The target is citramalate synthase from Gammaproteobacteria, possibly a single domain of the enzyme.

Target sequence: MARESRYEIETYLLHDIRVRAHRERAGDAWRVRVDVRRPNGEHCRRIEDDTPWPQAEQAVLEGFRLGRTLVNNGEC

Starting binder sequence: SVRAQARRYERRLEAYEDAIKDEKADLRSRRRQARRRARRAGRPGEAEAAAEAVEYSPGEQAELERLQRESRRLQRRYERFLRRHPGQ

This is the structural model for those sequences.
Amino acid sequence: MARESRYEIETYLLHDIRVRAHRERAGDAWRVRVDVRRPNGEHCRRIEDDTPWPQAEQAVLEGFRLGRTLVNNGEC
Amino acid sequence: SVRAQARRYERRLEAYEDAIKDEKADLRSRRRQARRRARRAGRPGEAEAAAEAVEYSPGEQAELERLQRESRRLQRRYERFLRRHPGQ
Repeated sequence: MARESRYEIETYLLHDIRVRAHRERAGDAWRVRVDVRRPNGEHCRRIEDDTPWPQAEQAVLEGFRLGRTLVNNGEC
Repeated sequence: SVRAQARRYERRLEAYEDAIKDEKADLRSRRRQARRRARRAGRPGEAEAAAEAVEYSPGEQAELERLQRESRRLQRRYERFLRRHPGQ
């Protein structure tokens, strides 16, 4: 089994939270990258998170949590 | 408002386009690395073959196709929205 990725996107408080879950091979843990965009479309923050997850869905949910936290805390 | 909804369509379409670009850029980066590895190993004549051997996995291809389908569906929805609200 080979490399996989999964993109998910949500709008949260007018911000764009873009998540890419990825793994190198079947059986590997999933990891997530998060990109947050401001309401005007400007890039705010990219997070490369190293926490391993057994499933893509878990990595995606963590990515959305990380992105929402940046927005909630005013960092984005 | 109609303008706010139009902007939301445009942002979401841009997000799909960016995701598709990211997948393509990742493959190009992996191909560049395969060329560099061949050259560092003293096999410069094999560099292009090594790059060409790097392809999307079935899973990556399926995700790319999914993104393209979602983008096309959203584009059609946006076109219908624009027809309902001429002058935007």

Every structure and effect described here is a computational prediction, and none rests on measured binding.

## Step 1: A15P/E23R

In the binder's first helix, Ala15 rests against target Ile9 and Arg18, while Glu23 hydrogen-bonds to target Ser5, lies against Tyr7 and pairs with Arg20. Predicted binding is greatly reduced, and the starting design remains the running best. No reliable complex emerges. Proline probably disrupts the helix, and arginine would face a like charge in target Arg20.

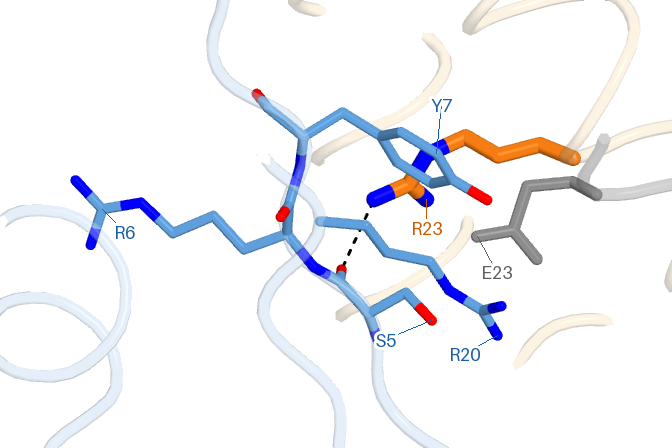
E23R beside target Ser5, Tyr7 and Arg20, with the old side chain gray, the new one orange and target residues blue. The close-ups each come from a single predicted structure, whose polar contacts are dashed; the discussion ignores those that don't recur across predictions.

## Step 2: R12K/E14D/A15G

Binder Arg12 contacts target Ile9 and hydrogen-bonds to Thr11, Glu14 grazes target Arg18, and Ala15 meets both Ile9 and Arg18. The combination is computed to be favorable and becomes the running best.

Asp14 forms a salt bridge with target Arg18, whereas Lys12 and Gly15 keep only faint contacts. Binder Asp22 and the Glu23 backbone gain hydrogen bonds to target Tyr7, and binder Arg11 meets target Asp16. The helix may settle more closely, though no substitution can be credited alone.

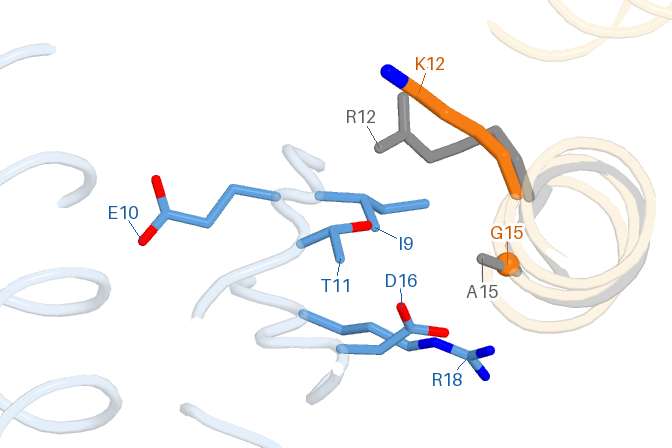
A15G and R12K near target Ile9, Thr11 and Arg18.

## Step 3: R11Y/E63Y

Binder Arg11 hydrogen-bonds to the backbone of target Leu14 and Pro39. Glu63, in the binder's third helix, lies along target Ser5, Arg6 and Tyr7 and hydrogen-bonds to the Tyr7 backbone. The variant scores far below the running best and is discarded. Its placement is uncertain, perhaps because rigid rings cannot reproduce these backbone bonds.

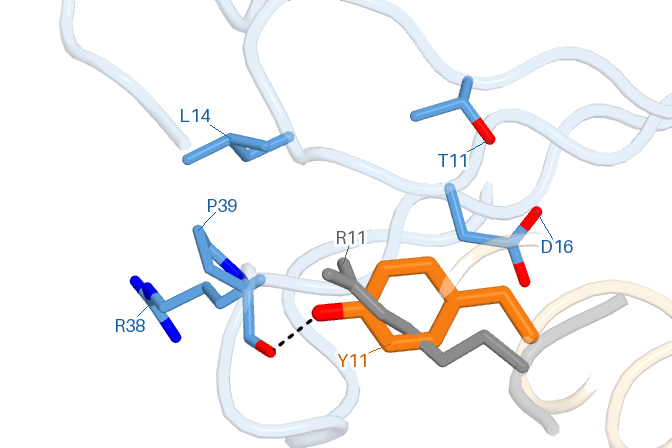
R11Y near target Leu14, Asp16 and Pro39.

## Step 4: R30K/E63D

Binder Arg30 leans on target Arg3 despite their like charges, and Glu63 holds the target Tyr7 backbone. The pair is computed to be strongly unfavorable and is dropped. No dependable binding mode is found. Both charges are conserved, so shape may matter: aspartate reaches less far, and lysine lacks the flat guanidinium that lets arginines stack.

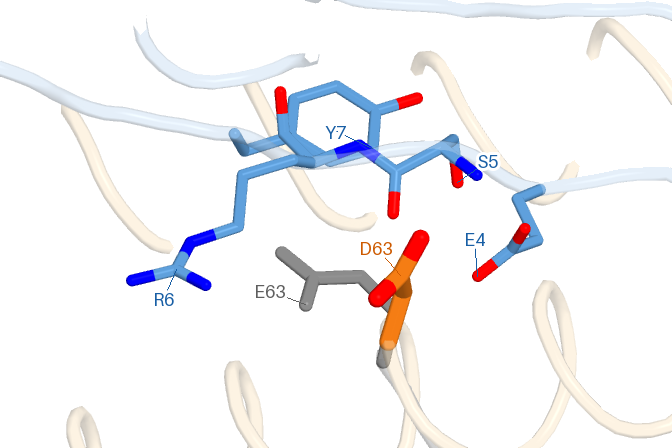
E63D, overlaid on the earlier design's pose, beside target Ser5, Arg6 and Tyr7.

## Step 5: D18I/E23Q

Binder Asp18 bridges target Arg18 and Arg37, while Glu23 bonds to target Ser5, Tyr7 and Arg20. Predicted binding is sharply reduced, leaving the running best in place.

Binder Ile18 merely rests on target Arg18, and Gln23 on Tyr7. Their polar bonds are gone, as is the salt bridge from binder Asp14, and a new contact between binder Tyr16 and target Ile9 does not compensate. Removing two acids from this arginine-rich face is the likely cost.

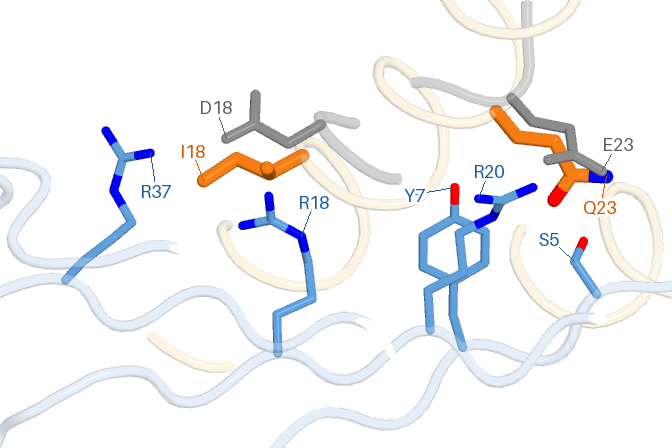
E23Q and D18I among target Ser5, Tyr7, Arg18, Arg20 and Arg37.

## Step 6: D26E/L67F

Binder Asp26 pairs with target Arg3 and Arg20, and Leu67, in the third helix, sits against target Tyr7. This design scores well below the running best and is set aside. The complex cannot be modelled with confidence. Glutamate keeps the charge, so crowding of target Tyr7 by phenylalanine is the more plausible cause.

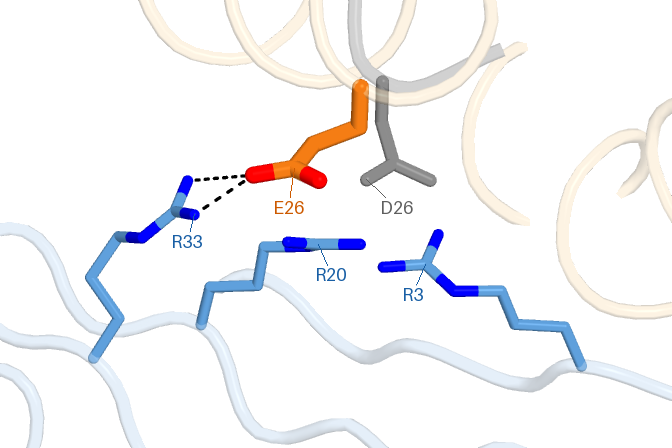
D26E near target Arg3, Arg20 and Arg33.

## Step 7: G15W/E63D

Binder Gly15 lightly brushes target Ile9 and Arg18, and Glu63 runs along the target strand from Ser5 to Tyr7. The computed effect is highly unfavorable, so neither substitution is kept. No convincing arrangement results. Tryptophan may not fit between helix and sheet, but E63D also featured in step 4 and could suffice to explain the loss.

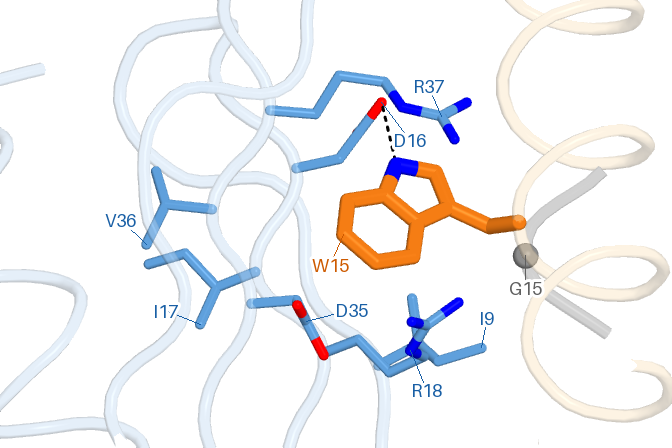
G15W facing target Ile9, Asp16 and Arg18.

## Step 8: G15E/D18E/D22L

Binder Gly15 faces target Ile9 and Arg18, Asp18 pairs with target Arg18 and Arg37, and Asp22 bonds to target Tyr7 and Arg33. The running best stands, as predicted binding is much reduced. The binder has no well-defined position. Leucine cannot make the polar bonds of Asp22, and glutamate may be too large for position 15.

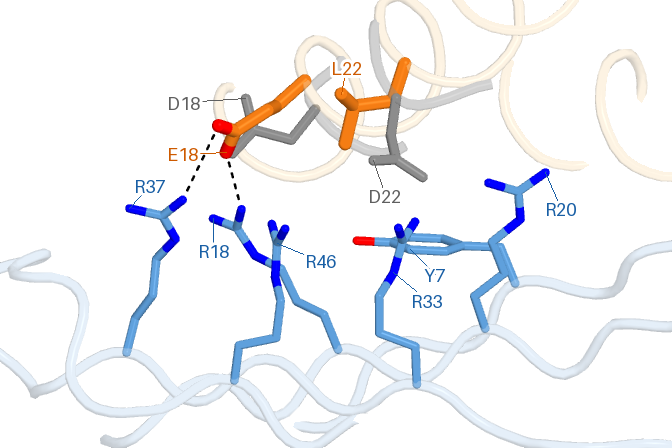
D22L and D18E near target Tyr7, Arg18, Arg33 and Arg37.

## Step 9: D26Y/R30D

Binder Asp26 forms salt bridges with target Arg3 and Arg20, and Arg30 lies against Arg3 one helical turn later. The variant scores far below the running best and is not retained. Its docking is unresolved. An acid at position 30 might seem suited to target Arg3, but any benefit is apparently outweighed by losing the Asp26 charge or the Arg30 contact.

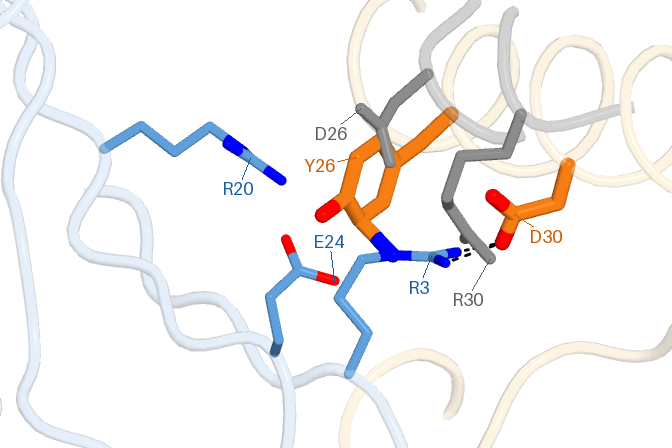
D26Y and R30D near target Arg3, Arg20 and Glu24.

## Step 10: D26P/E60Y

Binder Asp26 and the third-helix residue Glu60 both pair with target Arg3, and Asp26 also reaches Arg20. Replacing them is computed to be very unfavorable, and the running best is unaltered. No trustworthy complex is obtained, plausibly because target Arg3 loses both acidic partners while proline strains the first helix.

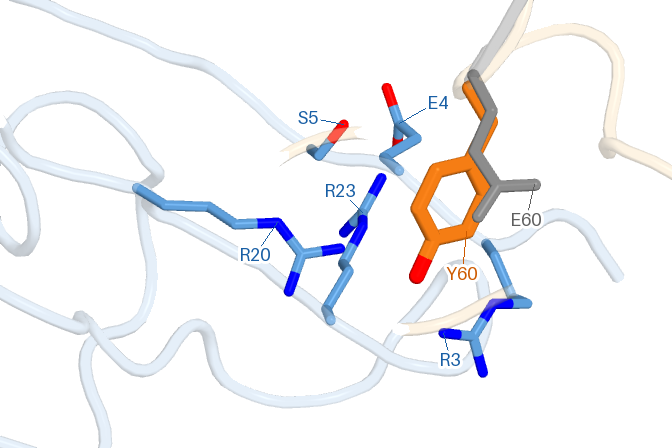
E60Y, overlaid on the earlier design's pose, near target Arg3, Glu4 and Ser5.

## Step 11: E63R/L67I

Binder Glu63 and Leu67 both contact target Tyr7, with Glu63 also bonding to its backbone. Predicted binding is heavily reduced, and the pair is discarded. The model gives no firm placement. Arginine would bring positive charge near target Arg6, and the β-branched isoleucine may fit less well than leucine.

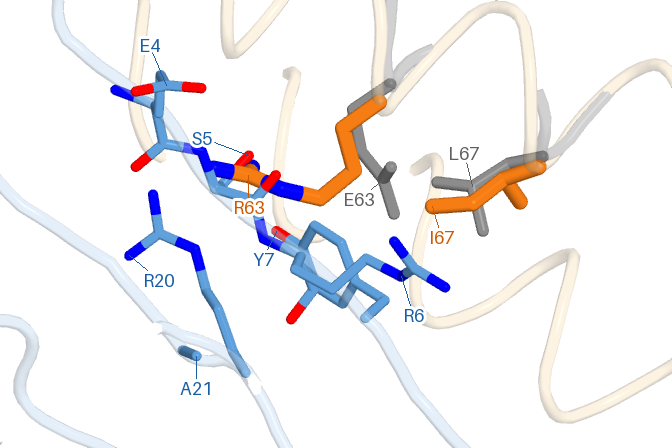
E63R and L67I, overlaid on the earlier design's pose, near target Ser5, Arg6 and Tyr7.

## Step 12: D14I/R30K/E60Y

Binder Asp14 pairs with target Arg18, while Arg30 and Glu60 flank target Arg3. This combination scores far below the running best and goes no further. The binding mode is again uncertain. Isoleucine and tyrosine cannot form salt bridges, which probably matters on so basic a surface, and the share due to R30K is unknown.

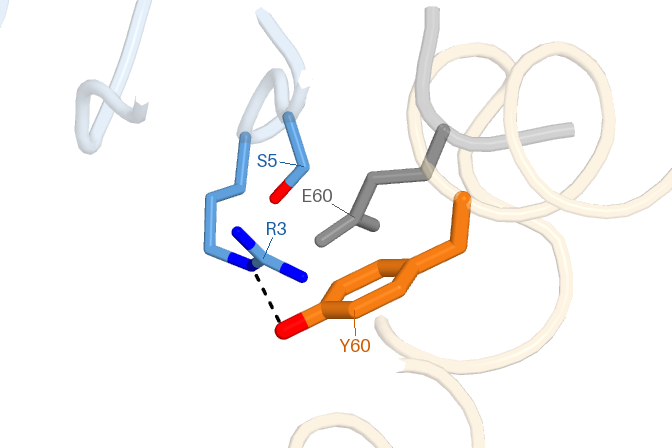
E60Y beside target Arg3 and Ser5.

## Step 13: A19M/D26E

Binder Ala19 touches target Tyr7, and Asp26 pairs with target Arg3 and Arg20. Predicted binding is improved, and both substitutions enter the running best.

Met19 spans target Tyr7 and Ile9, likely covering a hydrophobic patch that alanine cannot fill. Glu26 keeps target Arg20 and exchanges Arg3 for Arg33. Binder Asp22 gains a salt bridge to target Arg46, although Asp14 loses its bridge to Arg18. The tolerance of D26E here points to L67F as the liability in step 6.

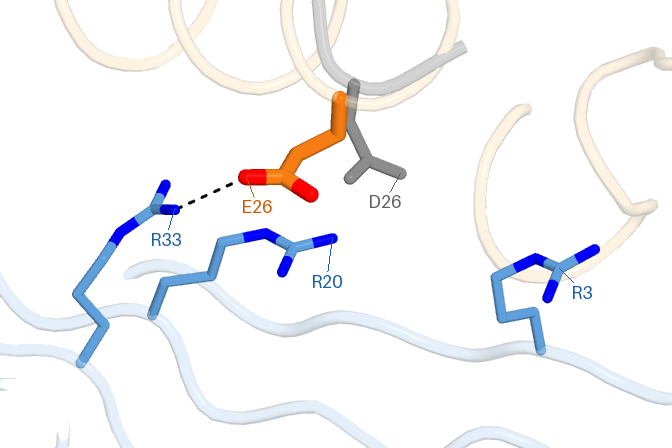
D26E among target Arg3, Arg20 and Arg33.

## Step 14: R30K/E63Y

Binder Arg30 contacts target Arg3, while Glu63 rests on target Ser5 and Arg6 and bonds to the Tyr7 backbone. The pair is computed to be markedly unfavorable and is not adopted. No credible complex forms in the model. Every variant so far lacking Glu63 has fared badly, suggesting that its backbone bond matters, although it is never changed alone.

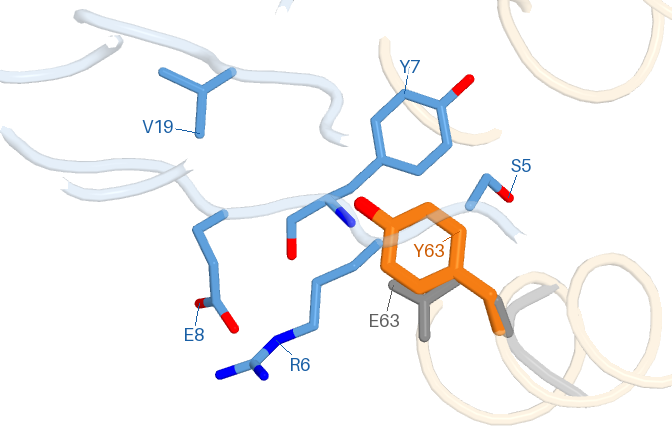
E63Y, overlaid on the earlier design's pose, beside target Ser5, Arg6 and Tyr7.

## Step 15: D14L/E60Y

Binder Asp14 now only skims target Arg18, whereas Glu60 retains its salt bridge with target Arg3. The design scores far below the running best, which is kept.

Leu14 remains peripheral, and Tyr60 turns to target Glu4. Binder Glu63 takes over target Arg3 and binder Arg30 pairs with target Glu24, but bridges to target Arg20, Arg37 and Arg46 from binder Glu23, Asp18 and Asp22, respectively, are lost. These distant changes suggest that the whole binder shifts.

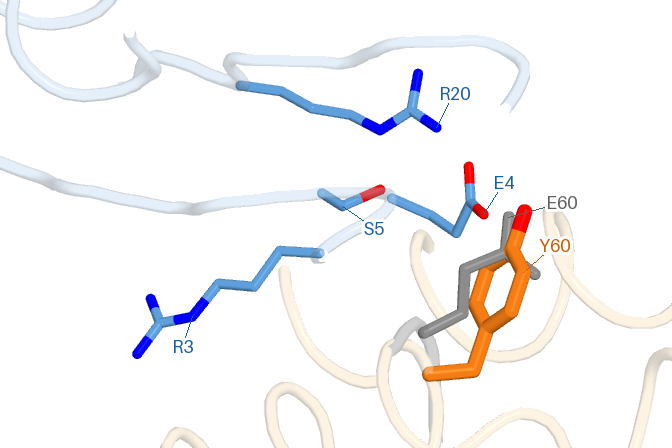
E60Y near target Arg3, Glu4 and Ser5.

## Step 16: D22T/L67N

Binder Asp22 hydrogen-bonds to target Tyr7 and pairs with Arg33 and Arg46, while Leu67 also lies against Tyr7. Predicted binding is severely reduced, and neither substitution is carried forward. The complex is poorly defined. Threonine cannot balance the two arginines, and asparagine is probably a poor partner for the aromatic ring.

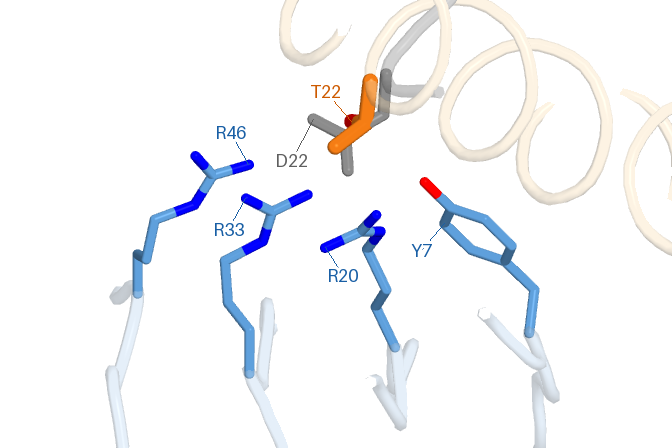
D22T, overlaid on the earlier design's pose, near target Tyr7, Arg33 and Arg46.

## Step 17: K12R/D18N

Binder Lys12 makes slight contact with target Ile9, and Asp18 pairs with target Arg18 and Arg37. The variant scores above the running best and replaces it.

The restored Arg12 again lies on target Ile9 and hydrogen-bonds to Thr11. Asn18 stays against target Arg18 without a salt bridge, but binder Asp22 now pairs with Arg18 and Asp14 with Arg37. Neighboring acids thus appear to cover the lost charge, which suggests that the loss of Glu23 weighs heavily in step 5.

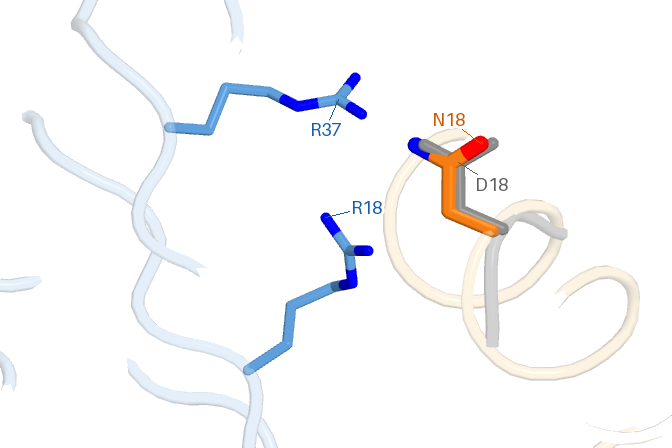
D18N beside target Arg18 and Arg37.

## Final design

The best design overall comes from step 17 and carries E14D/A15G/D18N/A19M/D26E relative to the start. Its predicted binding is greatly improved, and its interface is modelled with confidence.

Final binder sequence: SVRAQARRYERRLDGYENMIKDEKAELRSRRRQARRRARRAGRPGEAEAAAEAVEYSPGEQAELERLQRESRRLQRRYERFLRRHPGQ

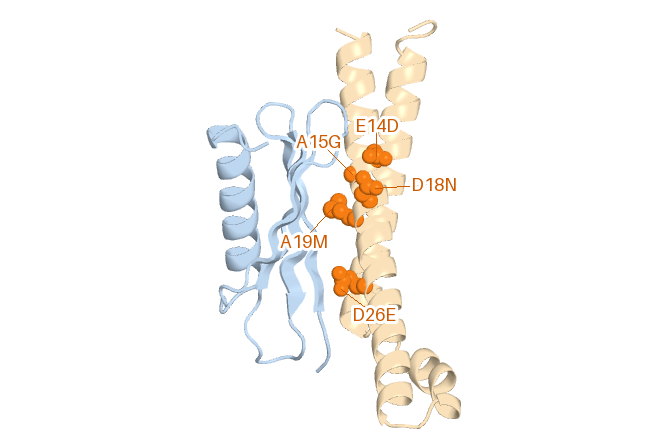
The final complex, with the target pale blue, the binder pale orange and side chains that differ from the start as orange spheres.

## What the target favors

The predictions favor an acidic binder face against the target's arginines. Binder Asp22 engages target Arg18, Arg33 and Arg46, Glu23 and Glu26 share Arg20, Asp14 meets Arg37, and Glu60 holds Arg3. Position 18 can be a neutral asparagine when nearby acids take over.

Along the target's first strand, the preferred binder residues are Met19 across Tyr7 and Ile9, Leu67 against Tyr7, and Arg12 reaching Ile9 and Thr11. Binder Glu63 and Arg66 bond to the target Tyr7 backbone, and Ser57 to that of Arg3. Position 15 appears to need a very small residue.

The predictions argue against proline in the first helix, bulk at position 15, loss of the acids at 22, 23, 26 or 60, and even conservative replacement of Arg30, Glu63 or Leu67. Because every step combines substitutions, each of these positional preferences remains an inference.